A tryptophan, the bulkiest of the amino acids, is the landmark of a mostly helical site on our target, the Bacterial toxin 44 domain-containing protein from Cystobacter ferrugineus. Facing it is a minibinder of 63 residues.

The target sequence, possibly one domain of the full protein: MSFIHQKMLENERGPDVAYMREKLKTTWVDVVVPRKQDIESIQALHRWYQLVKNRAPWDYKQEIISRFGRWMDDPQRPIRYGYDIWANLHYGYIGLACGFSQWTLLQGAGFAQWRAGTSPDGYWERRLDTLGDADVAAALDDPKDQEAIRAGFSLWEDFGASVQPFHLWNELRKRANRLSTEPRGGFSRAAR

The starting binder: MKTAKEIAEEGLPIVKEIVRESNADGSASDEEIEEEIESVHFLFKAFYDSKDIKAFGKPVFTQ

Folding the sequences together gives this model.
């Protein structure tokens, strides 16, 4: 918990968020020179891609699994959370902090999943017939990954830079049945 | 009012220039550069779609 919370605060205060916020900011010059706004928007999106693409600095999945393992125990509940939930939560939180819309961020995640070819079995094939707009790309992402990203959205919208570790736990607990979770450490007593 | 086709046509050259400048040292493969162009261009199209009035519209008052 404290690892990803610290990265959220650190990155929100960092130069990359500041850069992307400034590029996405509409100024008086942008009203007069519309091509300039498109250039700056693409500069922000390019920086974003460089930070969140597979194995990039803001892709925390590998660092989390290597440091803490596949599962993270809830200190107060008989449940554990998959390692990728924390990385996706960071993606949603910091993406809104940069000034991108939820739509852009969800479409980006769905497109990345499509490129990687890691869609759930058969899910990808069912969606190919409906490809034709950005809505389809988001539908290609794993619903549990989208739920973790949306948890990040809620944390930014509700708390911004004031987010605390217990806010993260509360957000995940209310979403637990829609996330990659398991009963904690053989906690189940159903079979003897 | 720009159409999705006009947005794609106007954005793609800008994406190519930015991505190619970013990779000017020659360390990235042609495939990696094309993937980056495709990804950033897709993000730009999604970003532009999100700017409609219900999401990001800004009224401009002219006198």
């Amino acid at each position: 918990m404290s690892f990803i919370h610290q990265k959220m605060l650190e990155n929100e205060r960092g130069p990359d968020v500041a850069y992307m916020r400034e590029k996405l900011k509409t100024t008086w010059v942008d009203v007069v020179v519309p091509r300039k706004q498109d250039i700056e928007s693409i500069q922000a999106l390019h920086r974003w891609y460089q930070l969140v693409k597979n194995r990039a600095p803001w892709d925390y999945k590998q660092e989390i699994i290597s440091r803490f393992g596949r599962w993270m125990d809830d200190p107060q509940r008989p449940i554990r959370y998959g390692y990728d939930i924390w990385a996706n939560l960071h993606y949603g939180y910091i993406g809104l902090a940069c000034g991108f819309s939820q739509w852009t961020l969800l479409q980006g995640a769905g497109f990345a999943q499509w490129r990687a070819g890691t869609s759930p079995d058969g899910y990808w094939e069912r969606r190919l017939d409906t490809l034709g707009d950005a809505d389809v790309a988001a539908a290609l992402d794993d619903p549990k990954d989208q739920e973790a990203i949306r948890a990040g959205f809620s944390l930014w919208e509700d708390f911004g830079a004031s987010v605390q570790p217990f806010h993260l736990w509360n957000e995940l607990r209310k979403r637990a049945n829609r996330l990659s979770t398991e009963p904690r450490g053989g906690f189940s007593r159903a079979a003897r | 009012m720009k159409t999705a086709k006009e947005i794609a046509e106007e954005g793609l050259p800008i994406v190519k220039e930015i991505v190619r400048e970013s990779n000017a040292d020659g360390s990235a493969s042609d495939e990696e550069i094309e993937e980056e162009i495709e990804s950033v261009h897709f993000l730009f199209k999604a970003f532009y779609d999100s700017k409609d009035i219900k999401a990001f519209g800004k009224p401009v008052f002219t006198q």

Every structure and binding verdict here comes from computation, not from experiment.

That tryptophan is the target's W103, and the binder's S50 rests against it. The binder's first helix lays I14, V15 and I18 around the target's I42. Its second helix, from E36 to S50, covers a broader surface that includes the target's L45, Y49, Q107 and F111. Each candidate below makes one mutation in the parent, meaning the best design so far, and is judged against it.

The binder's F47, on the second helix, nestles among the target's L24, S41, L45 and F100. What happens when F47I trades its ring for a branched aliphatic chain?

Result: The mutation is predicted to diminish binding and is dropped. Isoleucine touches the target's L45 and T104 but leaves L24, S41 and F100, and the binder shifts on the site. Branching close to the backbone may fit this pocket poorly.

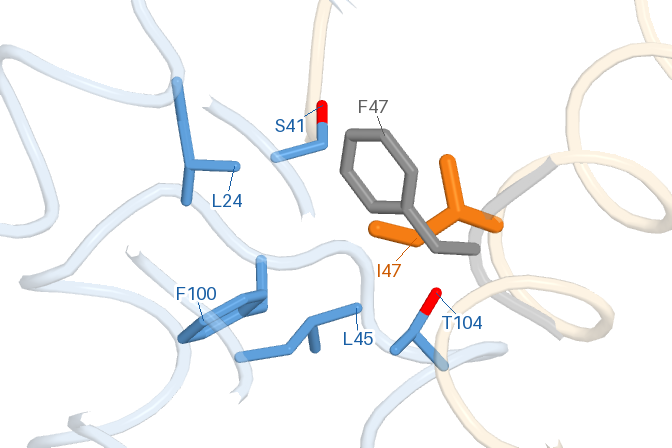
F47I beside the target's L24, S41, L45, F100 and T104, with the old side chain gray, the new one orange and target residues blue. Only one of the repeated predictions is pictured each time, with dashes for its possible hydrogen bonds; some don't hold up in repeat predictions, and the text doesn't count them.

One turn earlier, the binder's L43 leans on the target's L45. How does L43Q, similar in size but polar, compare?

Result: A predicted loss, so leucine stays. Glutamine lies against the target's G108 instead of L45. The likely cost is replacing a contact between two leucines with an amide that finds no hydrogen-bond partner on the target.

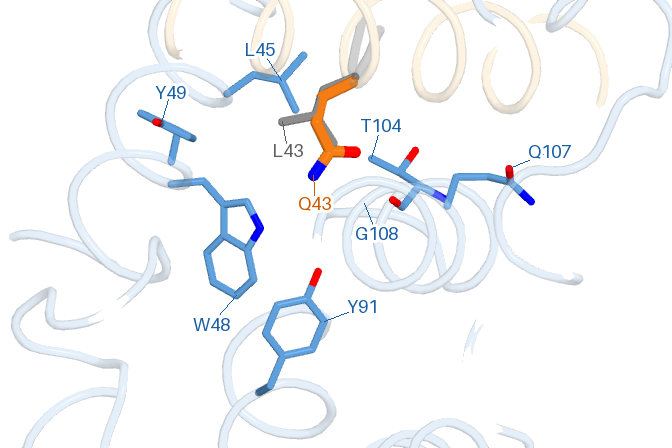
L43Q among the target's L45, W48, Y49 and G108.

Next door, the binder's F42 meets the target's Q107, F111 and A137. What does F42L, still hydrophobic but smaller, do there?

Result: It is computed to be unfavorable, and the parent stands. Leucine keeps the target's F111 but no longer reaches Q107 or A137, which suggests that this patch needs the breadth of a ring.

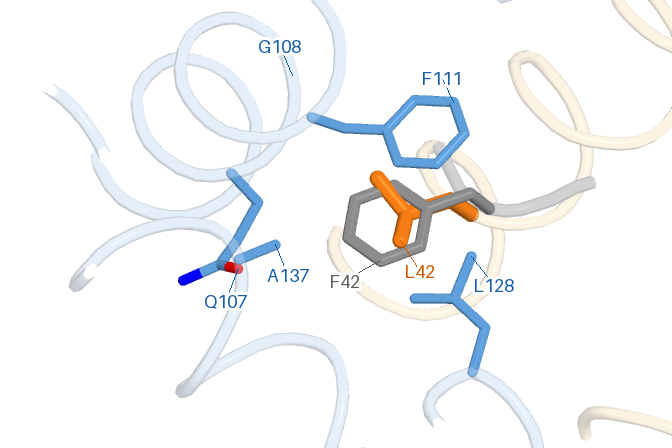
F42L with the target's Q107, F111 and A137.

The binder's P13 sits in the first helix and makes no lasting contact with the target. What follows from P13A?

Result: This candidate is predicted to stabilize the complex and becomes the parent. Alanine also stays clear of the target, though the binder's V40 now touches the target's L45. Proline lacks the backbone NH that helical hydrogen bonding uses, so alanine plausibly steadies the helix that presents I14, V15 and I18.

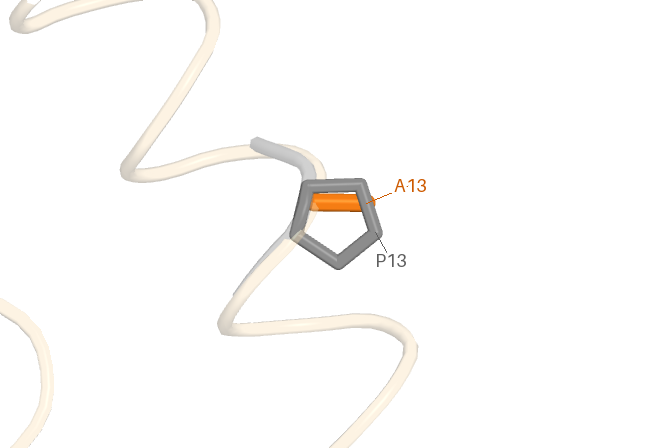
P13A, with no target residue near enough to be drawn.

In this parent, F44 on the second helix lies against the target's D38 and I42. How does the larger ring of F44W fare?

Result: Predicted binding is about the same, and phenylalanine is retained. Tryptophan keeps the target's I42 and exchanges D38 for L45. There appears to be room for more bulk, but no reward for it.

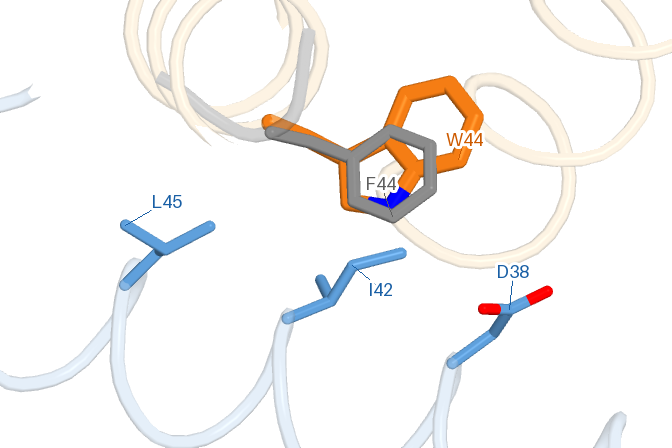
F44W next to the target's D38, I42 and L45.

The binder's F47 still occupies the pocket formed by the target's L24, S41, L45 and F100. What if F47R puts a long, positively charged chain there?

Result: The mutation is computed to be roughly neutral and is not adopted. Arginine touches the target's L24 and hydrogen-bonds to S41. That polar link may make up for the lost packing, a compensation that isoleucine's side chain cannot offer.

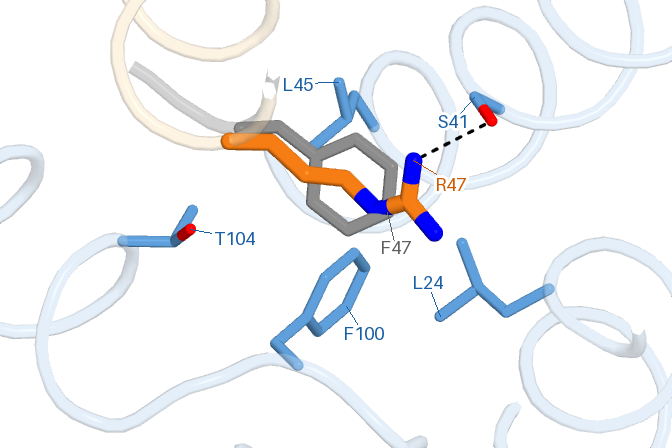
F47R amid the target's L24, S41, L45 and F100.

Farther along the second helix, the binder's K51 only grazes the target's Q37. What comes of removing its charge with K51L?

Result: No clear predicted change, so lysine remains. Leucine finds no regular partner. Elsewhere, the binder's I14 meets the target's D38, and its F61 forms a backbone hydrogen bond with the target's L131, evidently without net benefit.

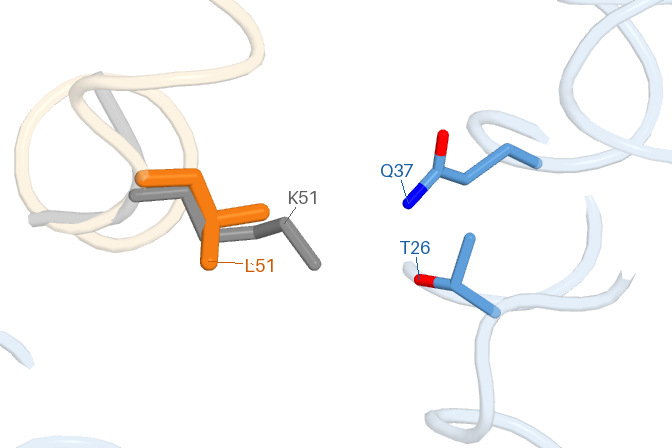
K51L near the target's T26 and Q37.

The binder's A46, also on the second helix, sits against the target's Q107 and makes a backbone hydrogen bond to W103. What is the effect of adding a hydroxyl through A46S?

Result: Serine is predicted to destabilize the complex and is set aside. It touches the target's W103 and Q107, while the backbone hydrogen bond moves to T104. These contacts do not clearly explain the loss, though serine's lower helix propensity could contribute.

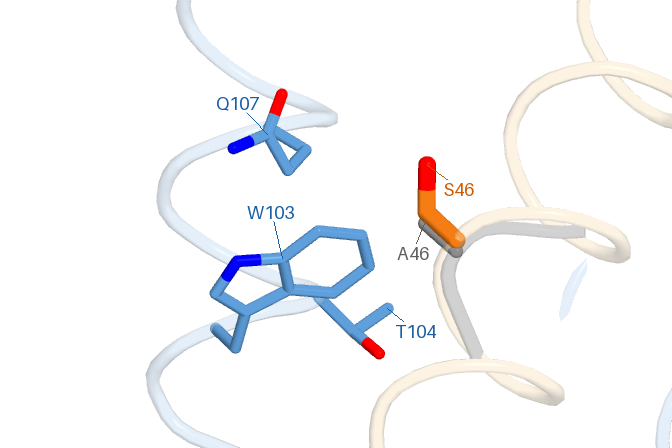
A46S alongside the target's W103, T104 and Q107.

With that alanine still beside the target's Q107 and W103, how does the bigger, hydrophobic side chain of A46L do?

Result: This too is a predicted loss, and alanine is kept. Leucine reaches the target's T104, Q107 and A134, but the backbone bond to W103 disappears, and the binder's F42 loses touch with Q107. Both replacements give up that bond, hinting that alanine lets the helix seat in a way that larger residues disturb.

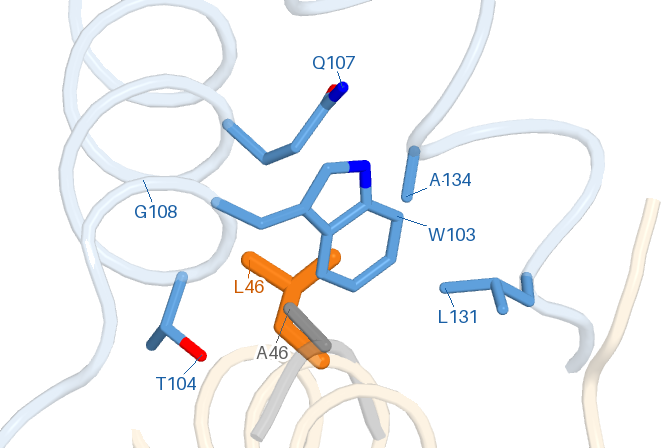
A46L with the target's W103, T104, Q107 and A134.

Earlier in the second helix, the binder's E38 forms a salt bridge with the target's R115. What happens when E38Y swaps the acid for an aromatic ring?

Result: The candidate is computed to be level with the parent, which stays. Tyrosine lies against the target's F111, W114 and R115, while the binder's E35 loses its contact with R115. New packing seems to balance the lost charge pairing.

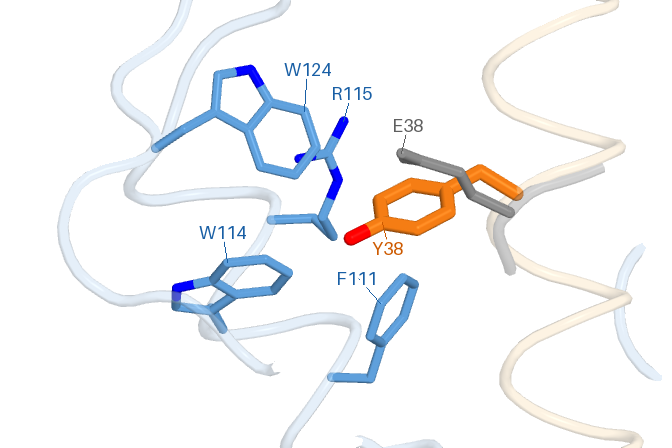
E38Y by the target's F111, W114 and R115.

The binder's D52, toward the far end of the second helix, has no consistent partner on the target. How does D52S turn out?

Result: The mutation is predicted to boost binding and joins P13A in the parent. Serine has no steady contact either, but a salt bridge appears between the binder's E17 and the target's R35. The effect is presumably indirect, perhaps through altered charge balance, and the local contacts do not settle why.

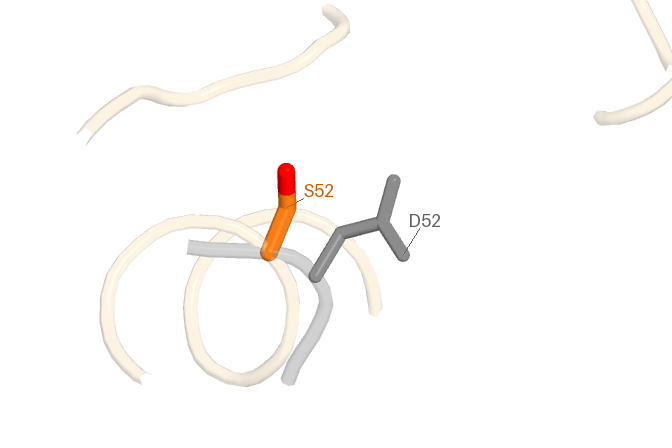
D52S, with no target residue within drawing distance.

The binder's F44 continues to rest on the target's D38 and I42. What does a short acid, introduced by F44D, do in its place?

Result: A large predicted loss rules it out. Aspartate keeps only the target's I42, and the binder moves. Its I14 parts from the target's R35, and its A46 and S50 lose their hydrogen bonds to W103 and T104, respectively. Stripping away hydrophobic cover while placing a negative charge near the target's D38 is the probable cause.

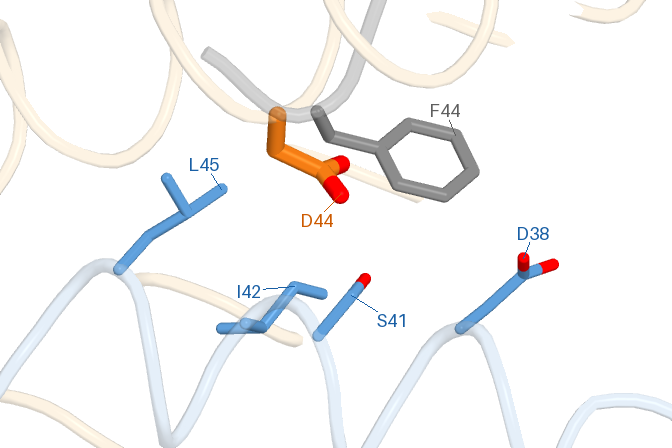
F44D facing the target's D38, S41, I42 and L45.

The binder's V40, in the second helix, is tucked against the target's L45, H46 and Y49. How does the longer, more flexible chain of V40M compare?

Result: Modelled binding hardly moves, and valine stays. Methionine has the same partners. The binder's L43 gains contact with the target's Y49, while its E36 stops packing against H46. Either hydrophobic residue apparently serves.

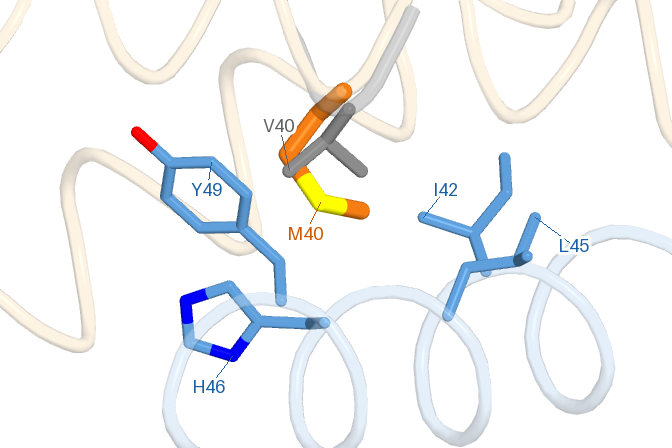
V40M against the target's L45, H46 and Y49.

In the current parent, E35 on the second helix holds the salt bridge to the target's R115. What if E35D shortens it by one carbon?

Result: A computed tie leaves the parent unchanged. Aspartate makes the same salt bridge, so the pairing seems to tolerate either length.

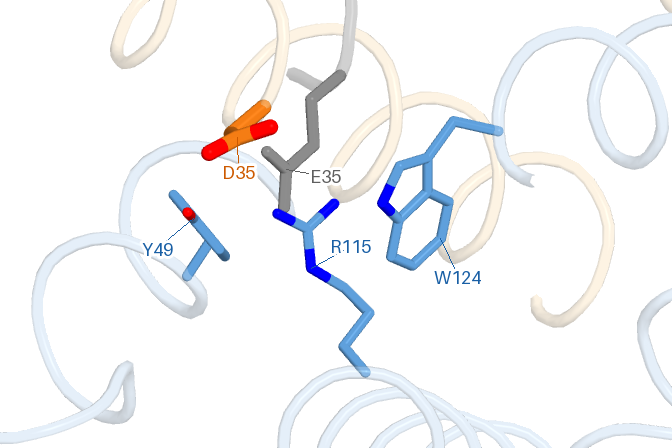
E35D with the target's Y49, R115 and W124.

The binder's E38, meanwhile, now only brushes the target's F111 and R115. What does the same shortening, E38D, bring here?

Result: It is predicted to make little difference and is not carried forward. Aspartate just skims the target's F111. With the binder's E35 engaging R115, there is probably little at stake at this position.

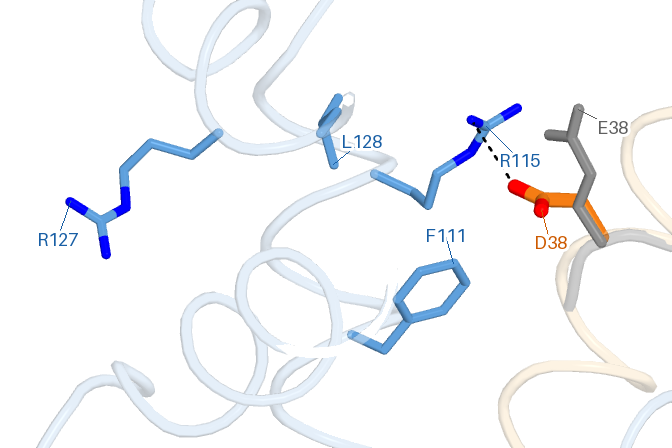
E38D near the target's F111, R115, R127 and L128.

Return to the binder's F47, surrounded by the target's L24, S41, L45 and F100. How does the neutral amide of F47Q fare?

Result: The complex is predicted to be about as stable as before, so phenylalanine remains. Glutamine gives up the ring's packing and hydrogen-bonds to the target's T104, which loses its bond to the binder's S50. As with arginine, a flexible chain with a polar tip may adapt where isoleucine cannot, although the contacts do not fully explain the tie.

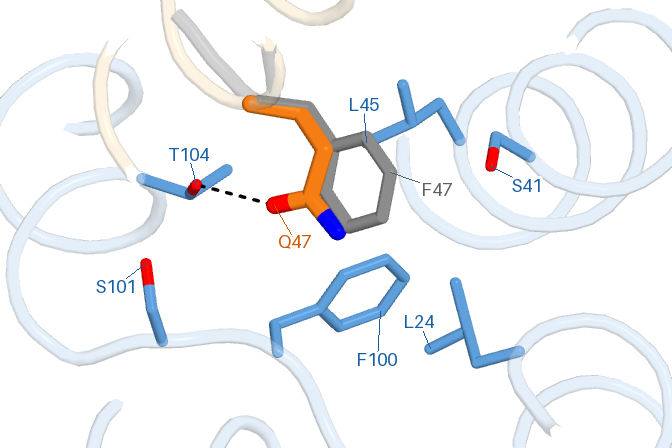
F47Q among the target's L24, S41, L45, F100 and T104.

The binder's K51 still makes only glancing contact with the target's Q37. What happens when K51Y supplies an aromatic ring?

Result: Neither a predicted gain nor a loss emerges, and the parent is kept. Tyrosine reaches the target's W28, but the binder's E17 loses its salt bridge to R35, and its S50 loses the hydrogen bond to T104. These changes may cancel out.

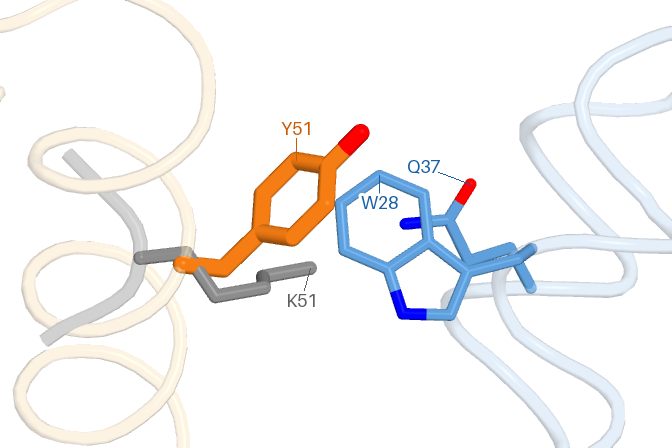
K51Y beside the target's W28 and Q37.

The best design overall carries P13A and D52S. It is predicted to bind far better than the starting binder, and its interface is modelled with confidence.

Its sequence: MKTAKEIAEEGLAIVKEIVRESNADGSASDEEIEEEIESVHFLFKAFYDSKSIKAFGKPVFTQ

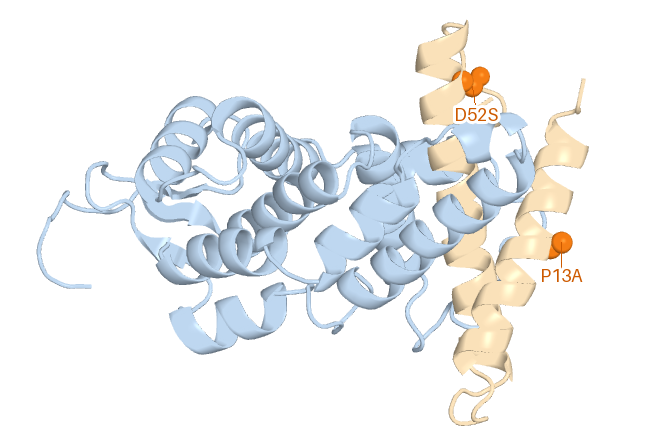
The whole final complex, with the target pale blue, the binder pale orange and the side chains changed by P13A and D52S as orange spheres.

For this target, the predictions favor a hydrophobic helical face bordered by polar links. On the binder's first helix, I14, V15 and I18 gather around the target's I42. On the second, the preferred residues are an aromatic ring at 42 against the target's Q107 and F111, leucine at 43 against L45, phenylalanine or tryptophan at 44 over I42, and alanine at 46 beside Q107. Position 40 accepts valine or methionine, and position 47 takes phenylalanine or a flexible hydrogen-bonding residue, arginine or glutamine.

Around that core, the binder's E17 pairs with the target's R35, and either acid at 35 pairs with R115. The binder's E36 hydrogen-bonds to the target's H46 and Q50, and its S50 to S101 and T104, while its D49, S50, I53 and T62 surround W103. Away from the contact surface, the predictions favor alanine over proline at 13 and serine over aspartate at 52. They argue against trimming the ring at 42 to leucine, making 43 polar, enlarging 46, placing isoleucine at 47 and, most strongly, putting an acid at 44 beside the target's D38.